# Side-chain changes in a minibinder against a bacterial transport-associated OB type 1 domain-containing protein

Target sequence: MMSLELDVKIGVGTKVILGVKASSVAIAKDFSGELSYANQLELVIQNIQEGELLCSLDLKAKNFELESIITLASKNRMKLQVTDTITALIKSSDLYITAVL

Starting binder sequence: GPPRFSPETRREFAAILDEALAAAREGNQKIYSARSSDGRALLAAIALRNSLMVVALLKTESGRWLKAALDVDDLSRSADEILDRLDRQFRNQ

Predicted structure:
Amino acid sequence: MMSLELDVKIGVGTKVILGVKASSVAIAKDFSGELSYANQLELVIQNIQEGELLCSLDLKAKNFELESIITLASKNRMKLQVTDTITALIKSSDLYITAVL
Amino acid sequence: GPPRFSPETRREFAAILDEALAAAREGNQKIYSARSSDGRALLAAIALRNSLMVVALLKTESGRWLKAALDVDDLSRSADEILDRLDRQFRNQ
Repeated sequence: MMSLELDVKIGVGTKVILGVKASSVAIAKDFSGELSYANQLELVIQNIQEGELLCSLDLKAKNFELESIITLASKNRMKLQVTDTITALIKSSDLYITAVL
Repeated sequence: GPPRFSPETRREFAAILDEALAAAREGNQKIYSARSSDGRALLAAIALRNSLMVVALLKTESGRWLKAALDVDDLSRSADEILDRLDRQFRNQ
């Protein structure tokens, strides 16, 4: 889940929380080239939780906290480690508004 | 009537989108949001390097919320063009 705090120009004090499913967040590391994803967000891996087949990544930057779920095979192939900087790939159609504060 | 932003809401949201577009063009990663004055619409705009993610909700006359979303990777696009595309999505639901 991605939690965001937003400034409001209309309606004093209105804030929203945006979310995205962890399975909808793709990861790229040390990539050069062209991607069809326009939305490329640089984040740092804060934690890695390994399951039997899947791996959960906790990702953070200023104003952004989100999770990505990838296969354990992908995590090992990419040699992902806590403190790595990665690019999260997200489509706006996968975002949702979960709350109005 | 067909689900679309009111003229007042479009004016309000265009101002927010103008700021978000400017931030994205400058490479500033920032998050913008607004609730329309009539309470029937919400907008979130996320400025990233070289792109903008836009998500909007619009409340129908029956009280149901519709969602529209748009990836903007051509930052020469205007706020009005973005709003037109969101309105098209609402009408197609």

Every structure and binding outcome described here was computed, and none was measured.

## Step 1

Phenylalanine in place of both Ala44 and Ile46, with histidine in place of Leu70, was predicted to be damaging. No reliable complex emerged. Both second-strand positions had rested against target Leu18, where two aromatic rings may have been too bulky. The starting design remained the template.

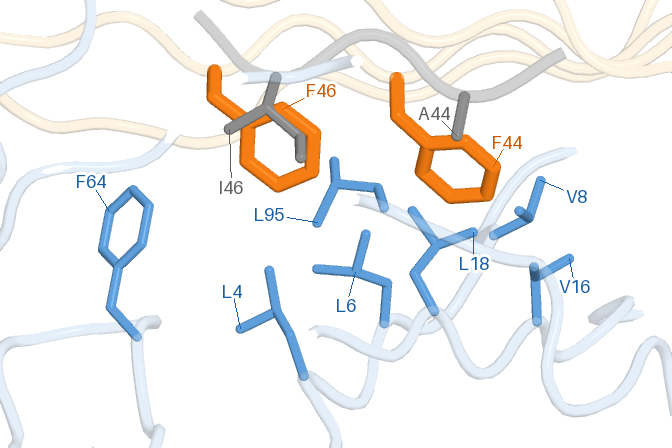
Phenylalanine at binder positions 44 and 46 near target Leu18 and Phe64, with old side chains gray, new ones orange and target residues blue. In every panel, a dashed line is a polar contact in that particular model; the text counts only contacts that most of the models share.

## Step 2

With serine in place of Val55 and histidine in place of Leu70, the design was expected to be a weaker binder and was dropped. Its placement was uncertain. Serine probably suited target Leu95 and Ile97 less than the nonpolar valine had, although His70, shared with step 1, could also have been responsible.

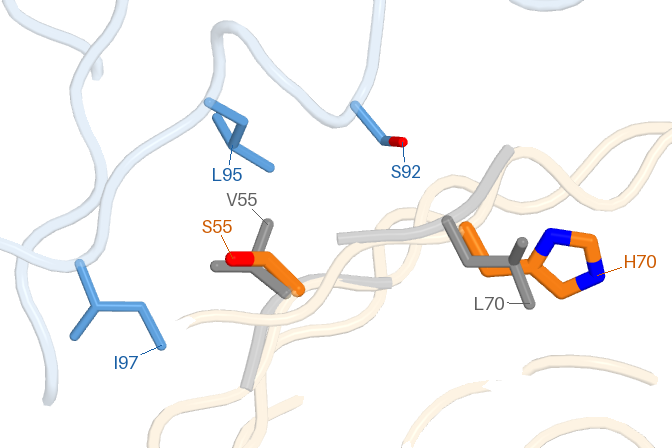
Binder Ser55 and His70 with target Ser92, Leu95 and Ile97.

## Step 3

Leucine in place of Ile31 and serine in place of Arg35 were predicted to be tolerated, leaving the template unchanged. Leucine kept contact with target Leu6 and exchanged Phe64 for Leu18, apparently an even hydrophobic trade. Serine settled against target Thr14, which arginine had only grazed.

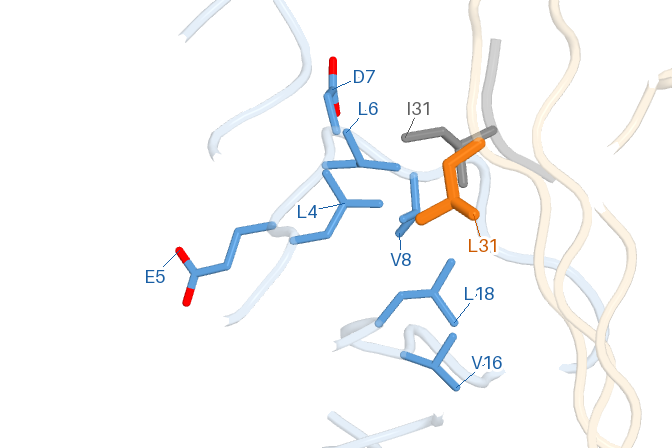
Leucine in place of Ile31, near target Leu6 and Leu18.

## Step 4

Glutamine in place of Arg35, isoleucine in place of Leu42 and tyrosine in place of Leu57 were together predicted to be advantageous, giving a new template. Ile42 lay more closely against target Ile97, while Tyr57 preserved packing there and added a hydrogen bond to its backbone. These gains may have outweighed contacts lost by binder Val55 and Asp71. Gln35 remained peripheral.

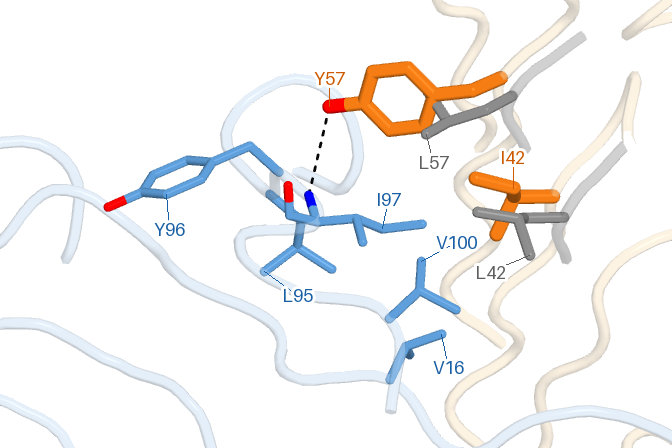
Binder Ile42 and Tyr57 with target Ile97 and Val100.

## Step 5

A variant with leucine in place of Ala44 and methionine in place of Leu48 was expected to be a much weaker binder and was discarded. It could not be placed reliably. Leucine may have crowded target Leu18, but a contribution from replacing Leu48, which had touched target Asn39 and Leu41, could not be excluded.

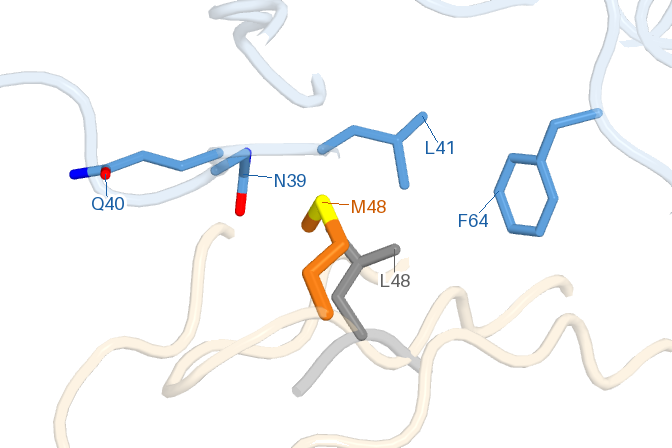
Methionine in place of Leu48, near target Asn39 and Leu41.

## Step 6

Valine in place of Tyr32 and leucine in place of Ala44 were predicted to be severely damaging, so the template stood. Leu44 still reached target Leu18, but the binder shifted, and its Ser33 lost hold of target Thr14 and Val16. Because Tyr32 had made little contact, excess bulk at position 44 seemed the likelier cause.

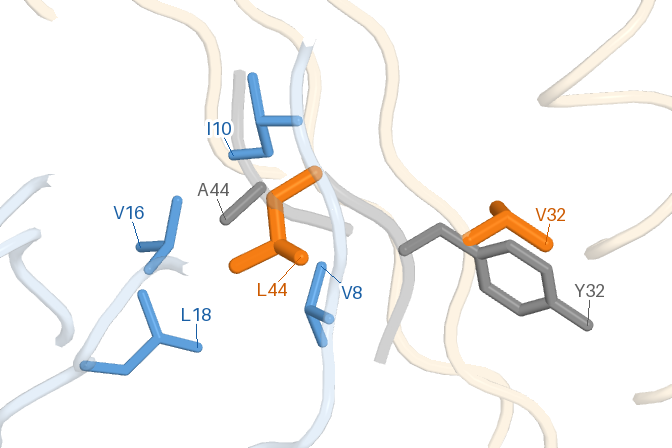
Binder Val32 and Leu44 with target Ile10 and Leu18.

## Step 7

The design with threonine in place of Lys30 and aspartate in place of Ser33 was expected to be a stronger binder and became the template. Serine had hydrogen-bonded to the target backbone at Thr14; aspartate bonded at Lys15 and Val16 and packed against all three, plausibly because a short carboxylate suits exposed backbone amides. Thr30 only brushed the target, although neighbouring Gln29 gained contacts with target Leu41 and Glu42.

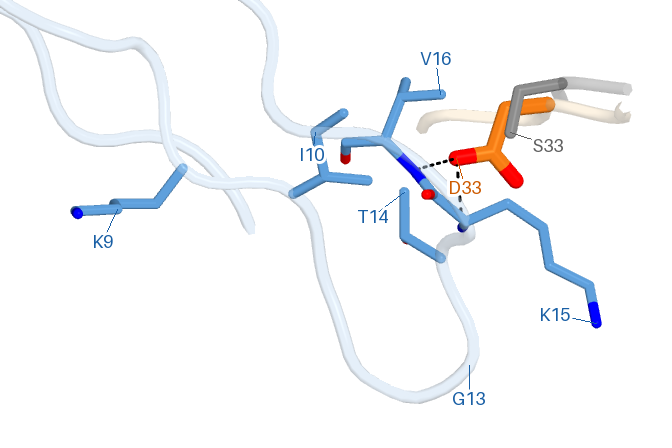
Aspartate in place of Ser33, beside target Thr14, Lys15 and Val16.

## Step 8

Valine in place of Gln29, alanine in place of Asp33 and threonine in place of Leu52 were predicted to be highly damaging and were not kept. No dependable binding arrangement was found. Neither Val29 nor Ala33 could supply the side-chain hydrogen bonds previously made to the target backbone, which may explain the decline.

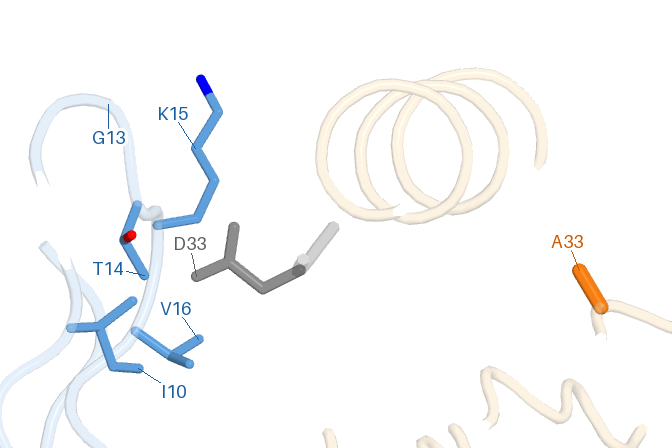
Alanine in place of Asp33, overlaid on the template's pose near target Lys15 and Val16.

## Step 9

Methionine in place of Gln29 and serine in place of Leu48 were predicted to be advantageous and entered the template. Methionine gave up the hydrogen bond to target Glu42 but lay against Leu41, Glu42 and Phe64. Serine made lighter contact than leucine near target Asn39, and binder Asp71 regained a backbone hydrogen bond to target Ser92. The smaller residue may have eased the fit.

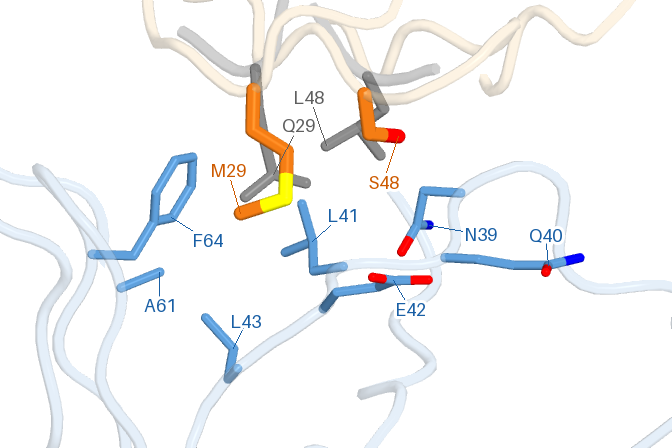
Binder Met29 and Ser48 with target Asn39, Leu41, Glu42 and Phe64.

## Step 10

With glutamate in place of Asp33, arginine in place of Ile46 and alanine in place of Ser48, a far weaker binder was expected, and the template was retained. The complex was poorly defined. Arginine introduced charge where isoleucine had met target Leu18, Phe64 and Leu95, a probable mismatch, and glutamate may have been too long for the backbone near target Val16.

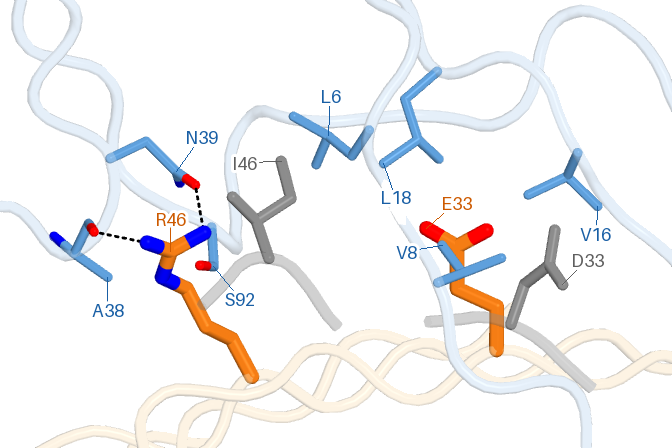
Binder Glu33 and Arg46 with target Val16, Leu18 and Asn39.

## Step 11

Valine in place of Ile16 and glutamine in place of Met29 were predicted to be neutral and were not adopted. Binder position 16 stayed off the interface. Glutamine restored the bond to the backbone of target Glu42 while still touching Leu41 and Phe64, suggesting that Ser48 had mattered more than Met29 in step 9.

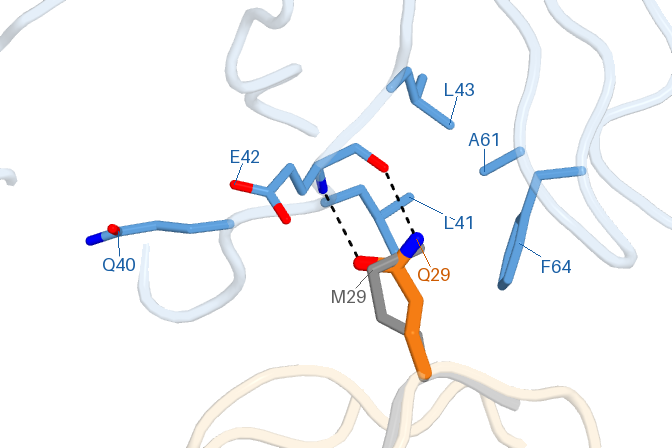
Glutamine in place of Met29, beside target Leu41, Glu42 and Phe64.

## Step 12

Phenylalanine in place of Leu70, combined with serine in place of Asp73, was predicted to be damaging and was set aside. The backbone bond from position 70 to target Ser92 survived, while serine largely lost aspartate's contact with target Ala38. These modest differences did not clearly explain the result.

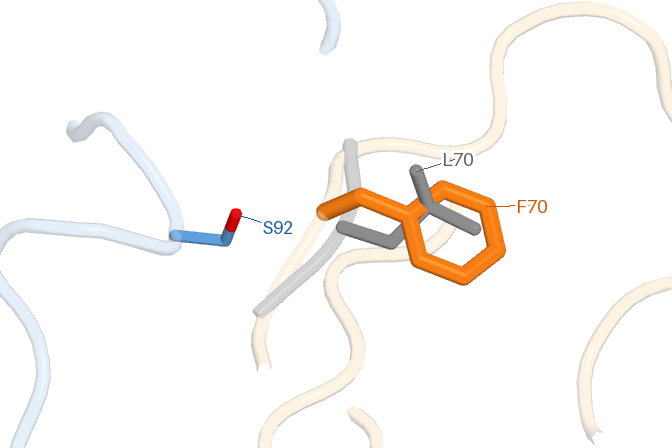
Phenylalanine in place of Leu70, beside target Ser92.

## Step 13

Aspartate in place of Tyr32, glutamate in place of Lys67 and proline in place of Val72 gave a design expected to be a much weaker binder, which was abandoned. Its position on the target was unresolved. Glutamate could not replace lysine as a hydrogen-bond donor to the backbone of target Ser93 and Leu95, and proline may have distorted the binder's fourth strand.

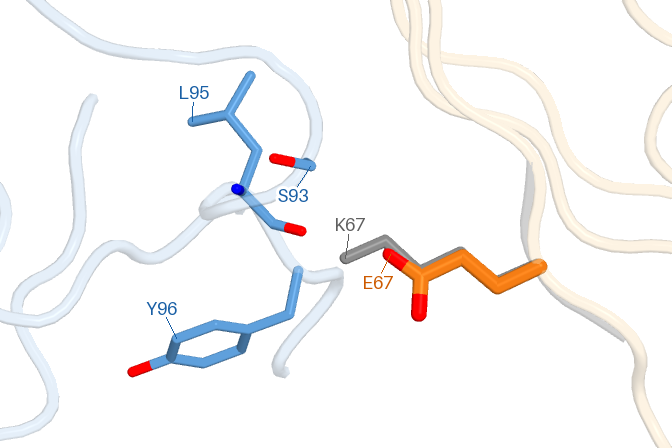
Glutamate in place of Lys67, near target Ser93 and Leu95.

## Step 14

Glutamine in place of Met29, phenylalanine in place of Tyr32 and alanine in place of Asp33 were predicted to be damaging, and the template stayed. Alanine still touched target Val16 but lost the hydrogen bond there and the packing against Thr14 and Lys15. Since Gln29 had been tolerated and Phe32 only skimmed target Ile10, losing aspartate was the most plausible cause.

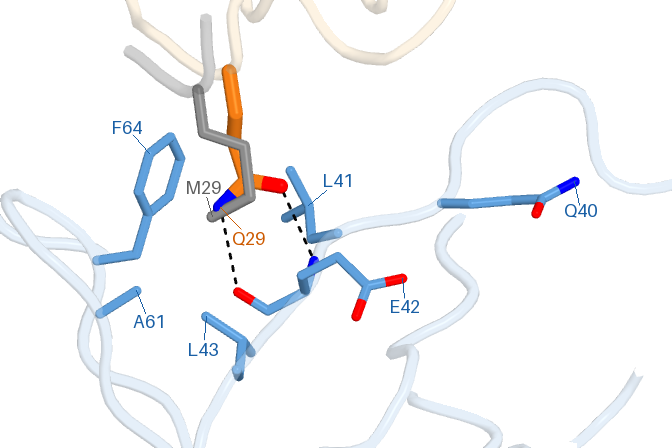
Glutamine in place of Met29, with target Leu41, Glu42 and Phe64.

## Step 15

A much weaker binder was expected with histidine in place of Ile31 and isoleucine in place of Ala44, and neither was kept. Histidine added contacts with target Leu6 and Asp7, and isoleucine reached Ile97 as well as Leu18. However, binder Asp33 parted from target Val16, and binder Met53 from target Leu95, suggesting that the added bulk displaced established contacts.

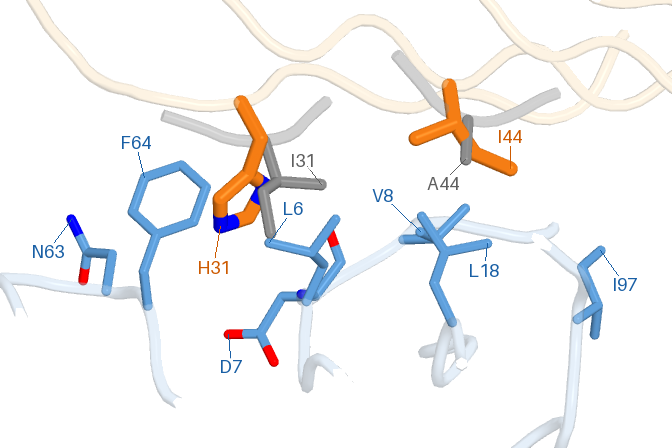
Binder His31 and Ile44 with target Leu6, Asp7, Leu18, Phe64 and Ile97.

## Step 16

Tryptophan in place of Tyr57 and arginine in place of Lys67 were predicted to be damaging and were not retained. Arginine kept lysine's hydrogen bonds and added another to target Ser92. Tryptophan packed against target Tyr96 and Ile97 but lost the bond to the Ile97 backbone, so the tyrosine hydroxyl may have mattered more than ring size.

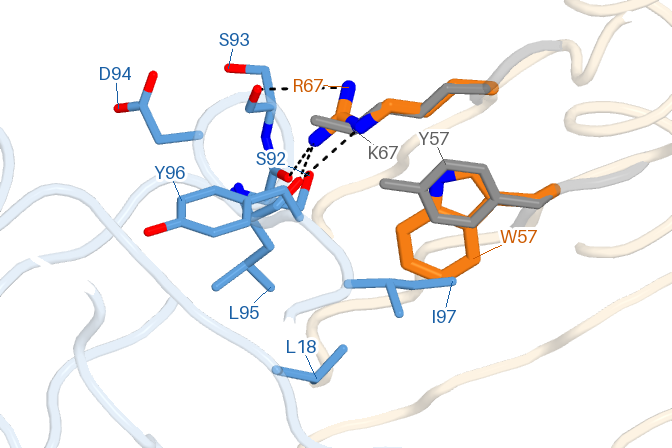
Binder Trp57 and Arg67 with target Ser92, Ser93, Leu95, Tyr96 and Ile97.

## Final design and target preferences

The best design was the template from step 9, carrying Met29, Thr30, Asp33, Gln35, Ile42, Ser48 and Tyr57. It had a confidently modelled interface and was expected to be a far stronger binder than the starting design.

Final binder sequence: GPPRFSPETRREFAAILDEALAAAREGNMTIYDAQSSDGRAILAAIASRNSLMVVAYLKTESGRWLKAALDVDDLSRSADEILDRLDRQFRNQ

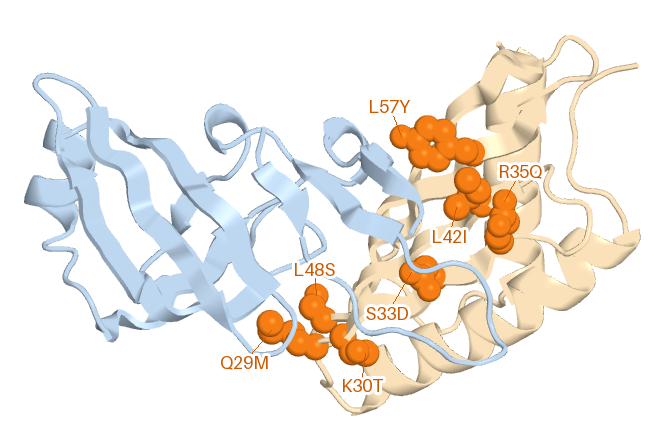
The final complex, with the target pale blue, the binder pale orange and side chains differing from the start as orange spheres.

The predictions favored a closely fitted nonpolar centre, with binder Ile31, Ile42, Ala44, Ile46 and Met53 covering target Leu18, Phe64, Ile90, Leu95 and Ile97. Around it, they favored polar groups reaching the target backbone: Asp33 at Val16, Ser51 at Ala38, Tyr57 at Ile97, and Lys67 at Ser93 and Leu95. Binder Leu70 and Asp71 hydrogen-bonded to target Ser92, and binder Arg49 formed a salt bridge with target Glu42. Methionine or glutamine suited position 29, and a small serine appeared to suit position 48.

Because changes were always combined, individual effects remained inferences. The predictions argued most consistently against enlarging Ala44 or replacing Asp33, and more tentatively against a ring or charge at position 46, an acid at position 67, or loss of the Tyr57 hydroxyl.